# Nanobody swaps against an HTH arsR-type domain-containing protein

The target was an HTH arsR-type domain-containing protein: MNEILEQTLAALADPNRRRVIELLCDQPYTAGELAREIGLSPAALSRHLRVLKSIGMIAEVPLYSDARLRAYALRPQPMADLKTWVTNNEERWTRQMETLARRATSGS

The starting nanobody, numbered sequentially rather than by an antibody scheme: QVQLVEYGGGSVQAGGYLRLSCVASGSISSIIEMGWYRQAPGKERELVASIVSPRRIYYADSVKGRFTISRDNAKNTVYLQMNSLKPEDTAVYYCAALVLGPEPTDYWGQGTQVTVSS

All structures and effects on binding here were computed, so they are plausible estimates rather than measurements.

## CDR contacts from target Q27 to R75

The first mutant was E33G/R56T. Binder E33 had packed against target L63 and Y64 and hydrogen-bonded to the Y64 backbone, while binder R56 formed a salt bridge with the target's own E33. The mutant underperformed the starting design in silico and could not be docked with confidence. Both polar anchors had been stripped out together, so either loss could have been responsible.

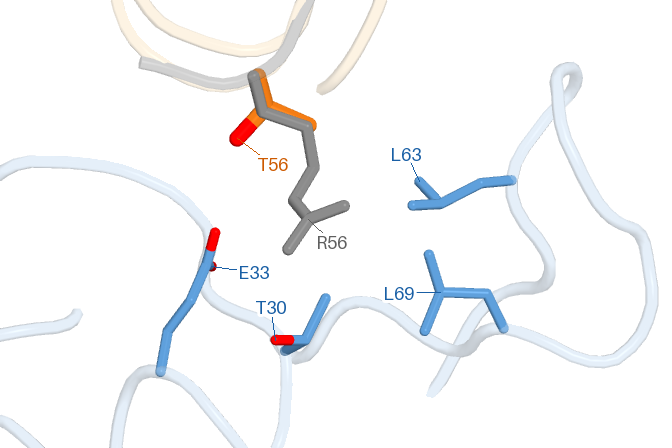
R56T laid onto the earlier pose near target T30, E33, L63 and L69, with the old side chain gray, the new one orange and target residues blue. Throughout, dashed lines are the polar contacts of just the one model drawn; only those that persist from model to model count as bonds in the text.

E33I/L100F replaced the same glutamate along with CDR3's L100, which lay against target A59 and A73. Predicted affinity fell, and no reliable pose emerged. Like glycine, isoleucine has no side-chain group to take over the glutamate's hydrogen bonding, though the bulkier phenylalanine may also have contributed.

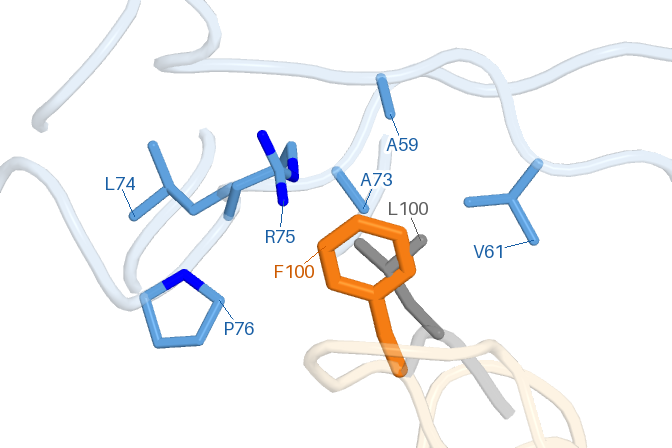
L100F beside target A59, V61, A73 and R75.

A97S/L100F paired that phenylalanine with a swap at A97, whose backbone hydrogen-bonded to target Y64. The combination was predicted to be deleterious, and its placement was uncertain. Serine could in principle keep a backbone bond, which cast some suspicion on L100F without isolating it.

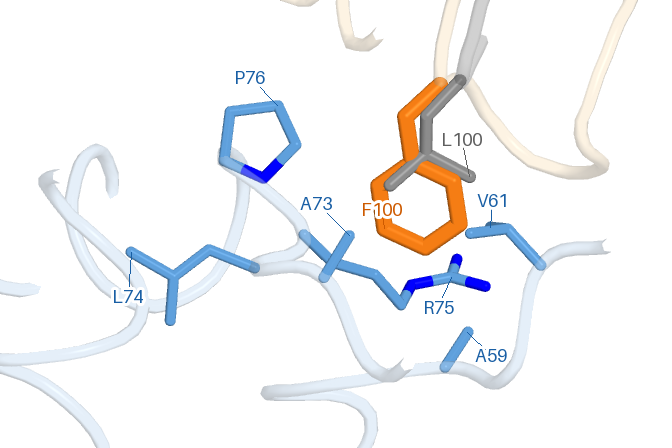
L100F, from A97S/L100F, among target A59, V61, A73 and L74.

In S53P/A96R, the old CDR2 serine had packed against and hydrogen-bonded to target Q27, and the alanine had rested on target Y64. The pair was predicted to be neutral, leaving the starting design as the running best. P53 only grazed target D26 and Q27. R96 and framework Y37 gained hydrogen bonds to target S65, but binder A97 and L98 lost their backbone bonds to target Y64. The gains and losses may have roughly cancelled.

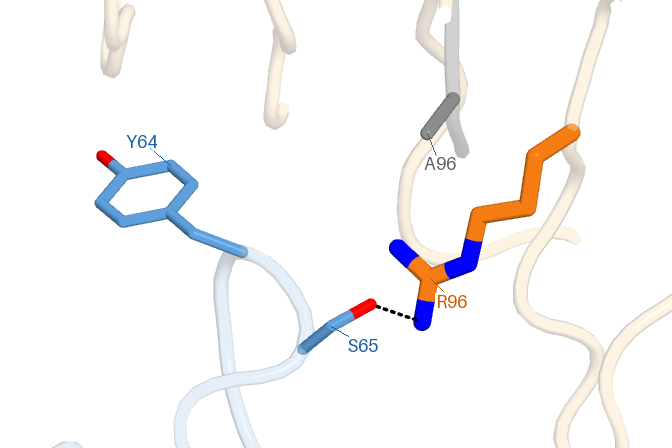
A96R next to target Y64 and S65.

S53I/L98G again removed the hydroxyl facing target Q27, together with a leucine that packed on target V61 and Y64 and bonded to Y64 through its backbone. It underperformed in silico, with no dependable pose. Since the previous mutant had tolerated losing S53, the likelier cause was glycine, which removes nonpolar surface and loosens the backbone.

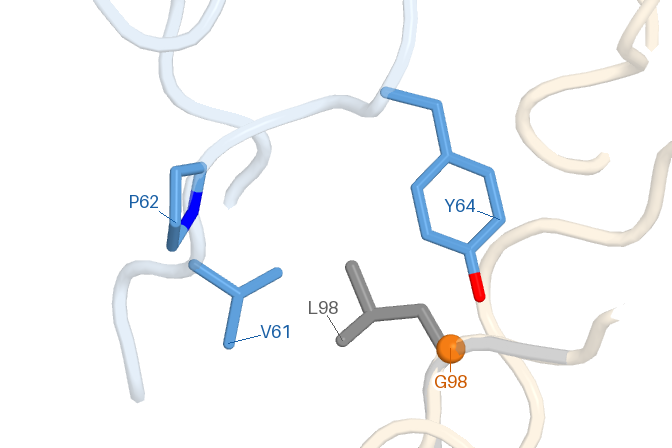
L98G laid onto the earlier pose beside target V61, P62 and Y64.

## CDR3 and its neighbors around target R75 and Y64

G101R/P102R changed adjacent CDR3 residues. G101 had made a backbone hydrogen bond to target R75, which P102 only brushed. Predicted affinity rose sharply, and this mutant became the running best. R102 now supplied the backbone bond, despite placing its positive charge near R75, while R101 lightly touched target R75 and P76. Binder L98 moved from target V61 to L63, L100 gained V61, and P104 gained P62. Charge attraction to R75 could not explain this; more likely, replacing glycine and proline let the loop settle into a better fit.

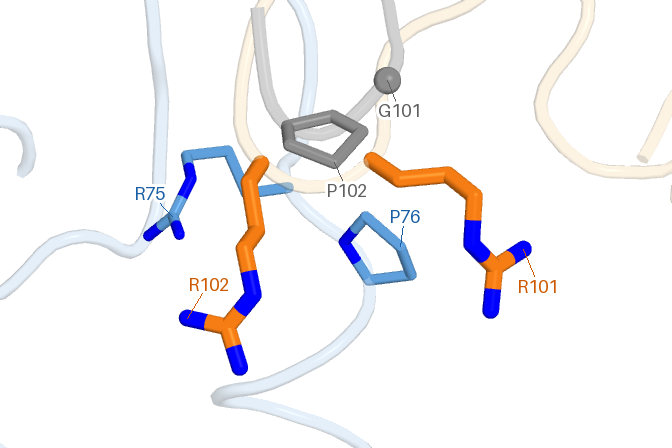
G101R and P102R near target R75 and P76.

S30R/L100F altered a CDR1 serine that had scarcely reached target P76 and the leucine now nestled among target A59, V61, A73 and R75. It underperformed the running best by a wide margin in silico. R30 hydrogen-bonded to the backbone of target L24 and C25, and F100 kept the leucine's partners while adding target L74. However, binder L98 lost target L63 and P104 lost target P62. The ring may have displaced the rest of CDR3, although S30R could have played a part.

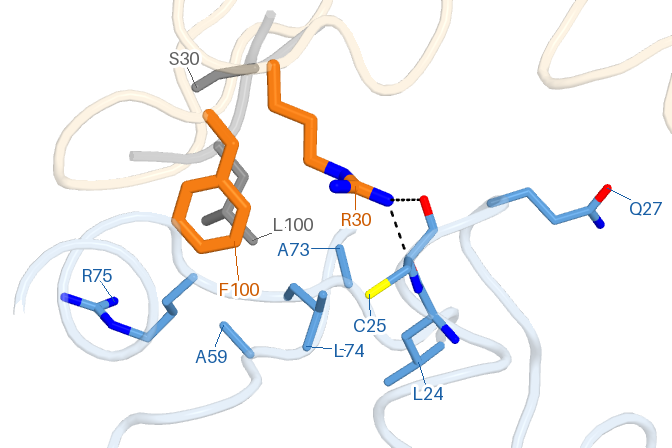
L100F and S30R with target L24, C25, A59, A73, L74 and R75.

L98F/D106E enlarged two residues around target Y64. L98 had packed on it and on target L63 while making its backbone bond, and D106 had hydrogen-bonded to the tyrosine. The swaps were predicted to be strongly deleterious, and the complex could not be modelled confidently. A ring might have crowded the site, or the longer acid might have overshot its partner.

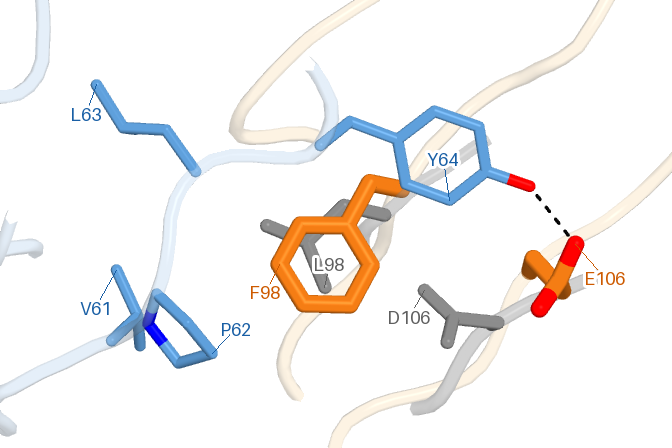
L98F and D106E around target V61, P62, L63 and Y64.

## CDR2 and the nonpolar patch from target P28 to A73

V52P/Y58I replaced a valine resting on target P28 and a tyrosine resting on target S65. Predicted affinity fell, and the pose shifted. P52 packed on target L63, while I58 made only glancing contact with target S65, D66 and L69. Binder L47 and S50 came off target Y64, S53 traded its hydrogen bond from target Q27 to target E33, and binder E33 gained one to target S65. Proline's rigid backbone or the missing aromatic ring could have prompted the move.

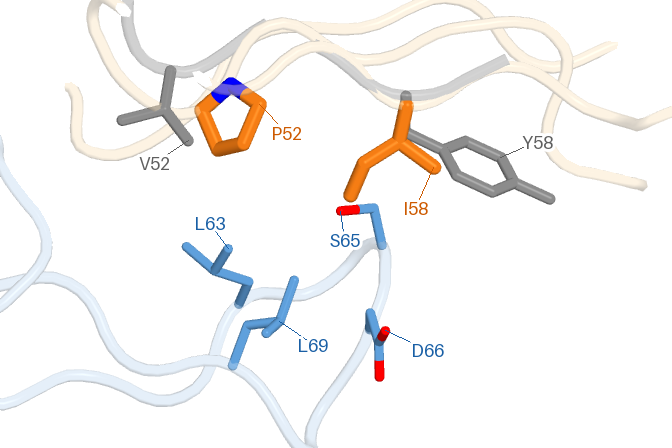
V52P and Y58I near target L63, S65, D66 and L69, with the old binder laid onto the new pose.

L98N/L100G/P104G changed three nonpolar CDR3 residues: L98 on target L63 and Y64, L100 on the A59/V61/A73/R75 patch, and P104 on V61 and P62. Predicted affinity dropped steeply. N98 kept the backbone bond and packed on target V61 and Y64, but G100 hardly touched the target and G104 made no stable contact. Binder R102 also lost its bond to target R75. The loop probably needed these side chains both to cover the patch and to hold its shape.

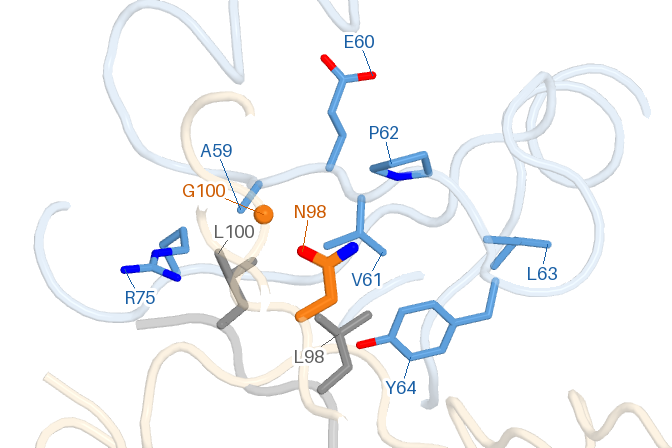
L98N and L100G along target A59 to Y64 and R75.

V52A/L100N/D106N shortened the valine on target P28, made the leucine on the A59 patch polar, and neutralized the aspartate bonded to target Y64. This mutant badly underperformed in silico and gave no trustworthy pose. An amide is a poor match for alanine and valine surfaces, though any of the swaps could have mattered.

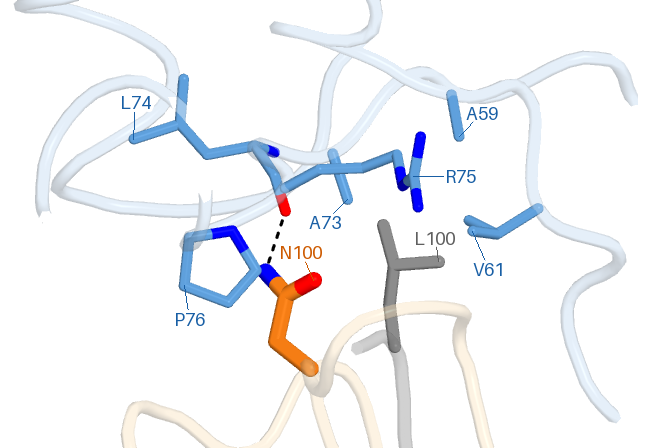
L100N facing target A59, V61, A73 and R75.

V52L/L100E revisited the residues on target P28 and on the A59 patch. It was predicted to be highly deleterious, again without a credible pose. Any attraction between glutamate and target R75 may have been outweighed by putting a charge on a nonpolar surface. The effect of L52 could not be separated.

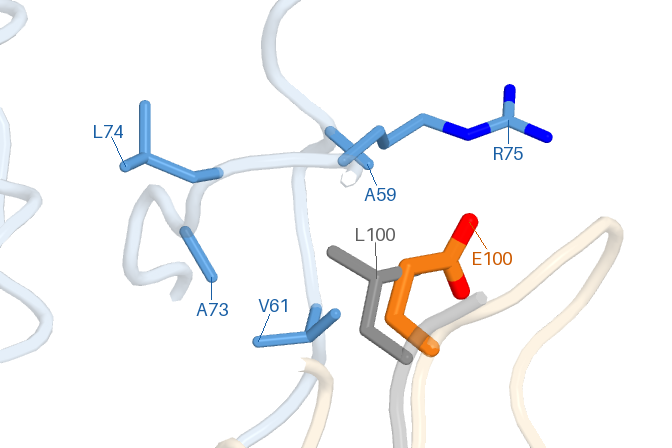
L100E facing target A59, V61, A73, L74 and R75.

## The CDR1 and CDR2 rim and the target's V61 to S65 stretch

V52I/A97Y enlarged the valine on target P28 and the alanine whose backbone bonded to target Y64. It outperformed the running best in silico and took its place. I52 packed on target L63, and Y97 retained the backbone bond. Binder E33 gained a hydrogen bond to target S65, and L98 reached target P62. These gains apparently offset the loss of S50 from target Y64, of the S53 bond to target Q27, and of the R56 salt bridge. Isoleucine extends valine while keeping its branched shape, which may have suited the site, but neither swap was tested alone.

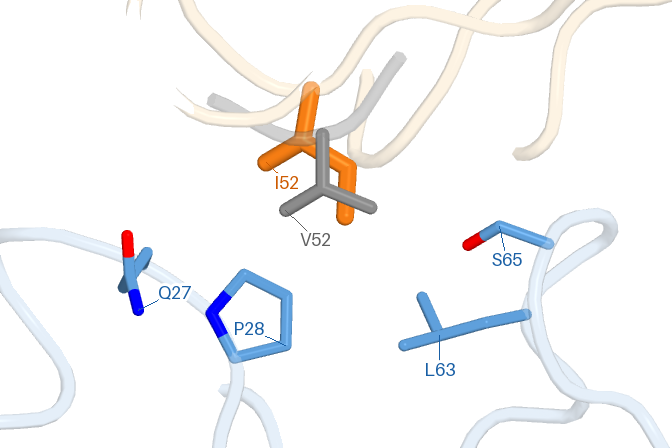
V52I near target Q27, P28, L63 and S65.

In I32V/G35R/L100H, the old I32 had skimmed target P28, V61, L63 and A73, G35 had just reached target Y64, and L100 had covered the A59 patch. Predicted affinity fell heavily, and the docking was unreliable. Histidine put a polar ring on that patch, and arginine may not have fitted the space left by glycine.

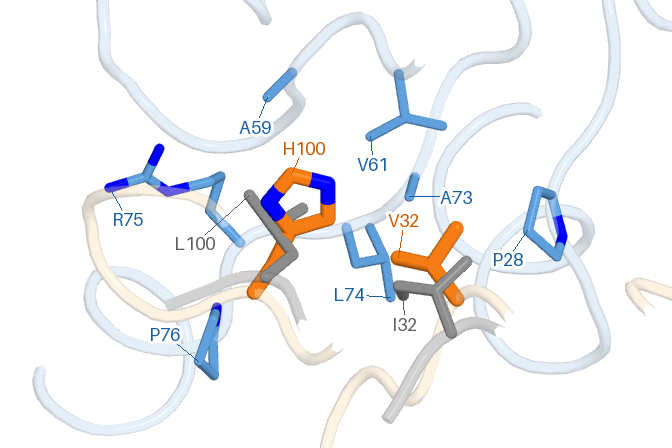
L100H and I32V with target P28, A59, V61, A73 and R75.

I28V/M34V/S53T involved residues with little contact: I28 had no lasting target partner, M34 grazed target Y64, and S53 grazed target Q27. The set was predicted to be beneficial and became the running best. V28 stayed clear of the target, V34 still only grazed Y64, and T53 brushed target D26 and Q27. Binder I52 gained packing on target P28. The swaps may have subtly repositioned the loops, but their own contacts did not explain the gain.

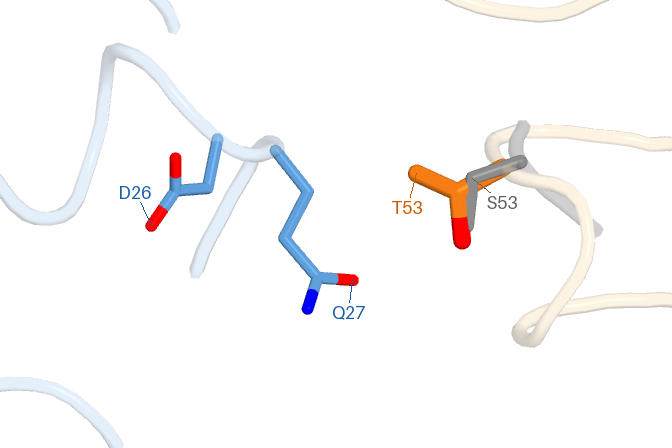
S53T beside target D26 and Q27.

S50G/P104W replaced a serine in faint contact with target S65 and the proline packed on target V61 and P62. It underperformed greatly in silico, with no convincing pose. Tryptophan, like glycine earlier, gave up proline's compact ring and backbone constraint, although S50G could also have weakened CDR2.

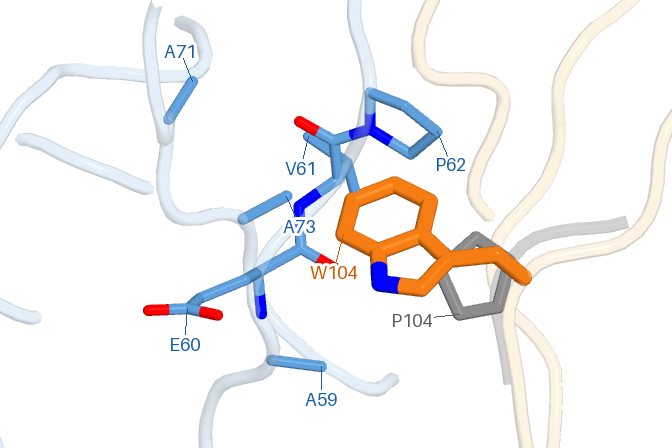
P104W laid onto the earlier pose near target A59, E60, V61 and P62.

## The interface as a whole

The best design carried G101R/P102R, V52I/A97Y and I28V/M34V/S53T. It far outperformed the starting nanobody in silico, and its interface was predicted with confidence.

Its sequence was: QVQLVEYGGGSVQAGGYLRLSCVASGSVSSIIEVGWYRQAPGKERELVASIITPRRIYYADSVKGRFTISRDNAKNTVYLQMNSLKPEDTAVYYCAYLVLRREPTDYWGQGTQVTVSS

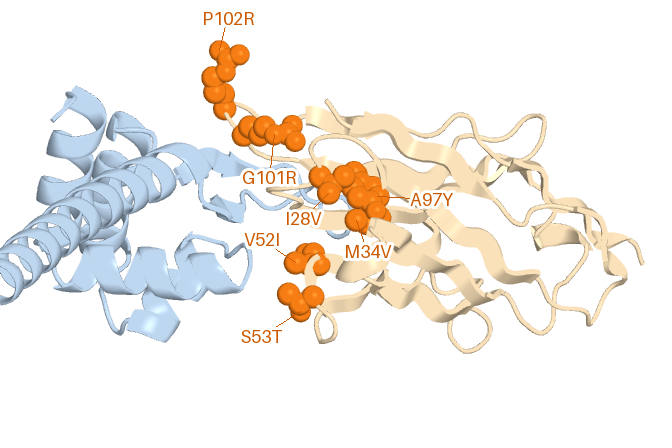
The whole final complex, with the target pale blue, the binder pale orange and side chains that differ from the start as orange spheres.

The predictions favored a binder that enclosed target Y64. Binder Y37, L47, A96 and L98 packed around it, the backbone at 97 and 98 hydrogen-bonded to it, and acidic side chains at 33 and 106 added polar anchors. Nearby, I52 spanned target P28 and L63, Y58 covered target S65, and R56 hydrogen-bonded to target Q27 and the P28 backbone.

Along target A59, V61, P62 and A73, the predictions favored medium-sized aliphatic residues, with leucine at binder 98 and 100 and proline at 104. At target R75 they favored backbone hydrogen bonds from a loop carrying arginines at 101 and 102, even with the like charge nearby.

The predictions argued against aromatic, polar, charged or glycine replacements for L100, and against disturbing binder E33, L98, P104 or D106. Every mutant that changed one of these underperformed in silico, but the swaps always came in groups, so the case against any single one remained an inference.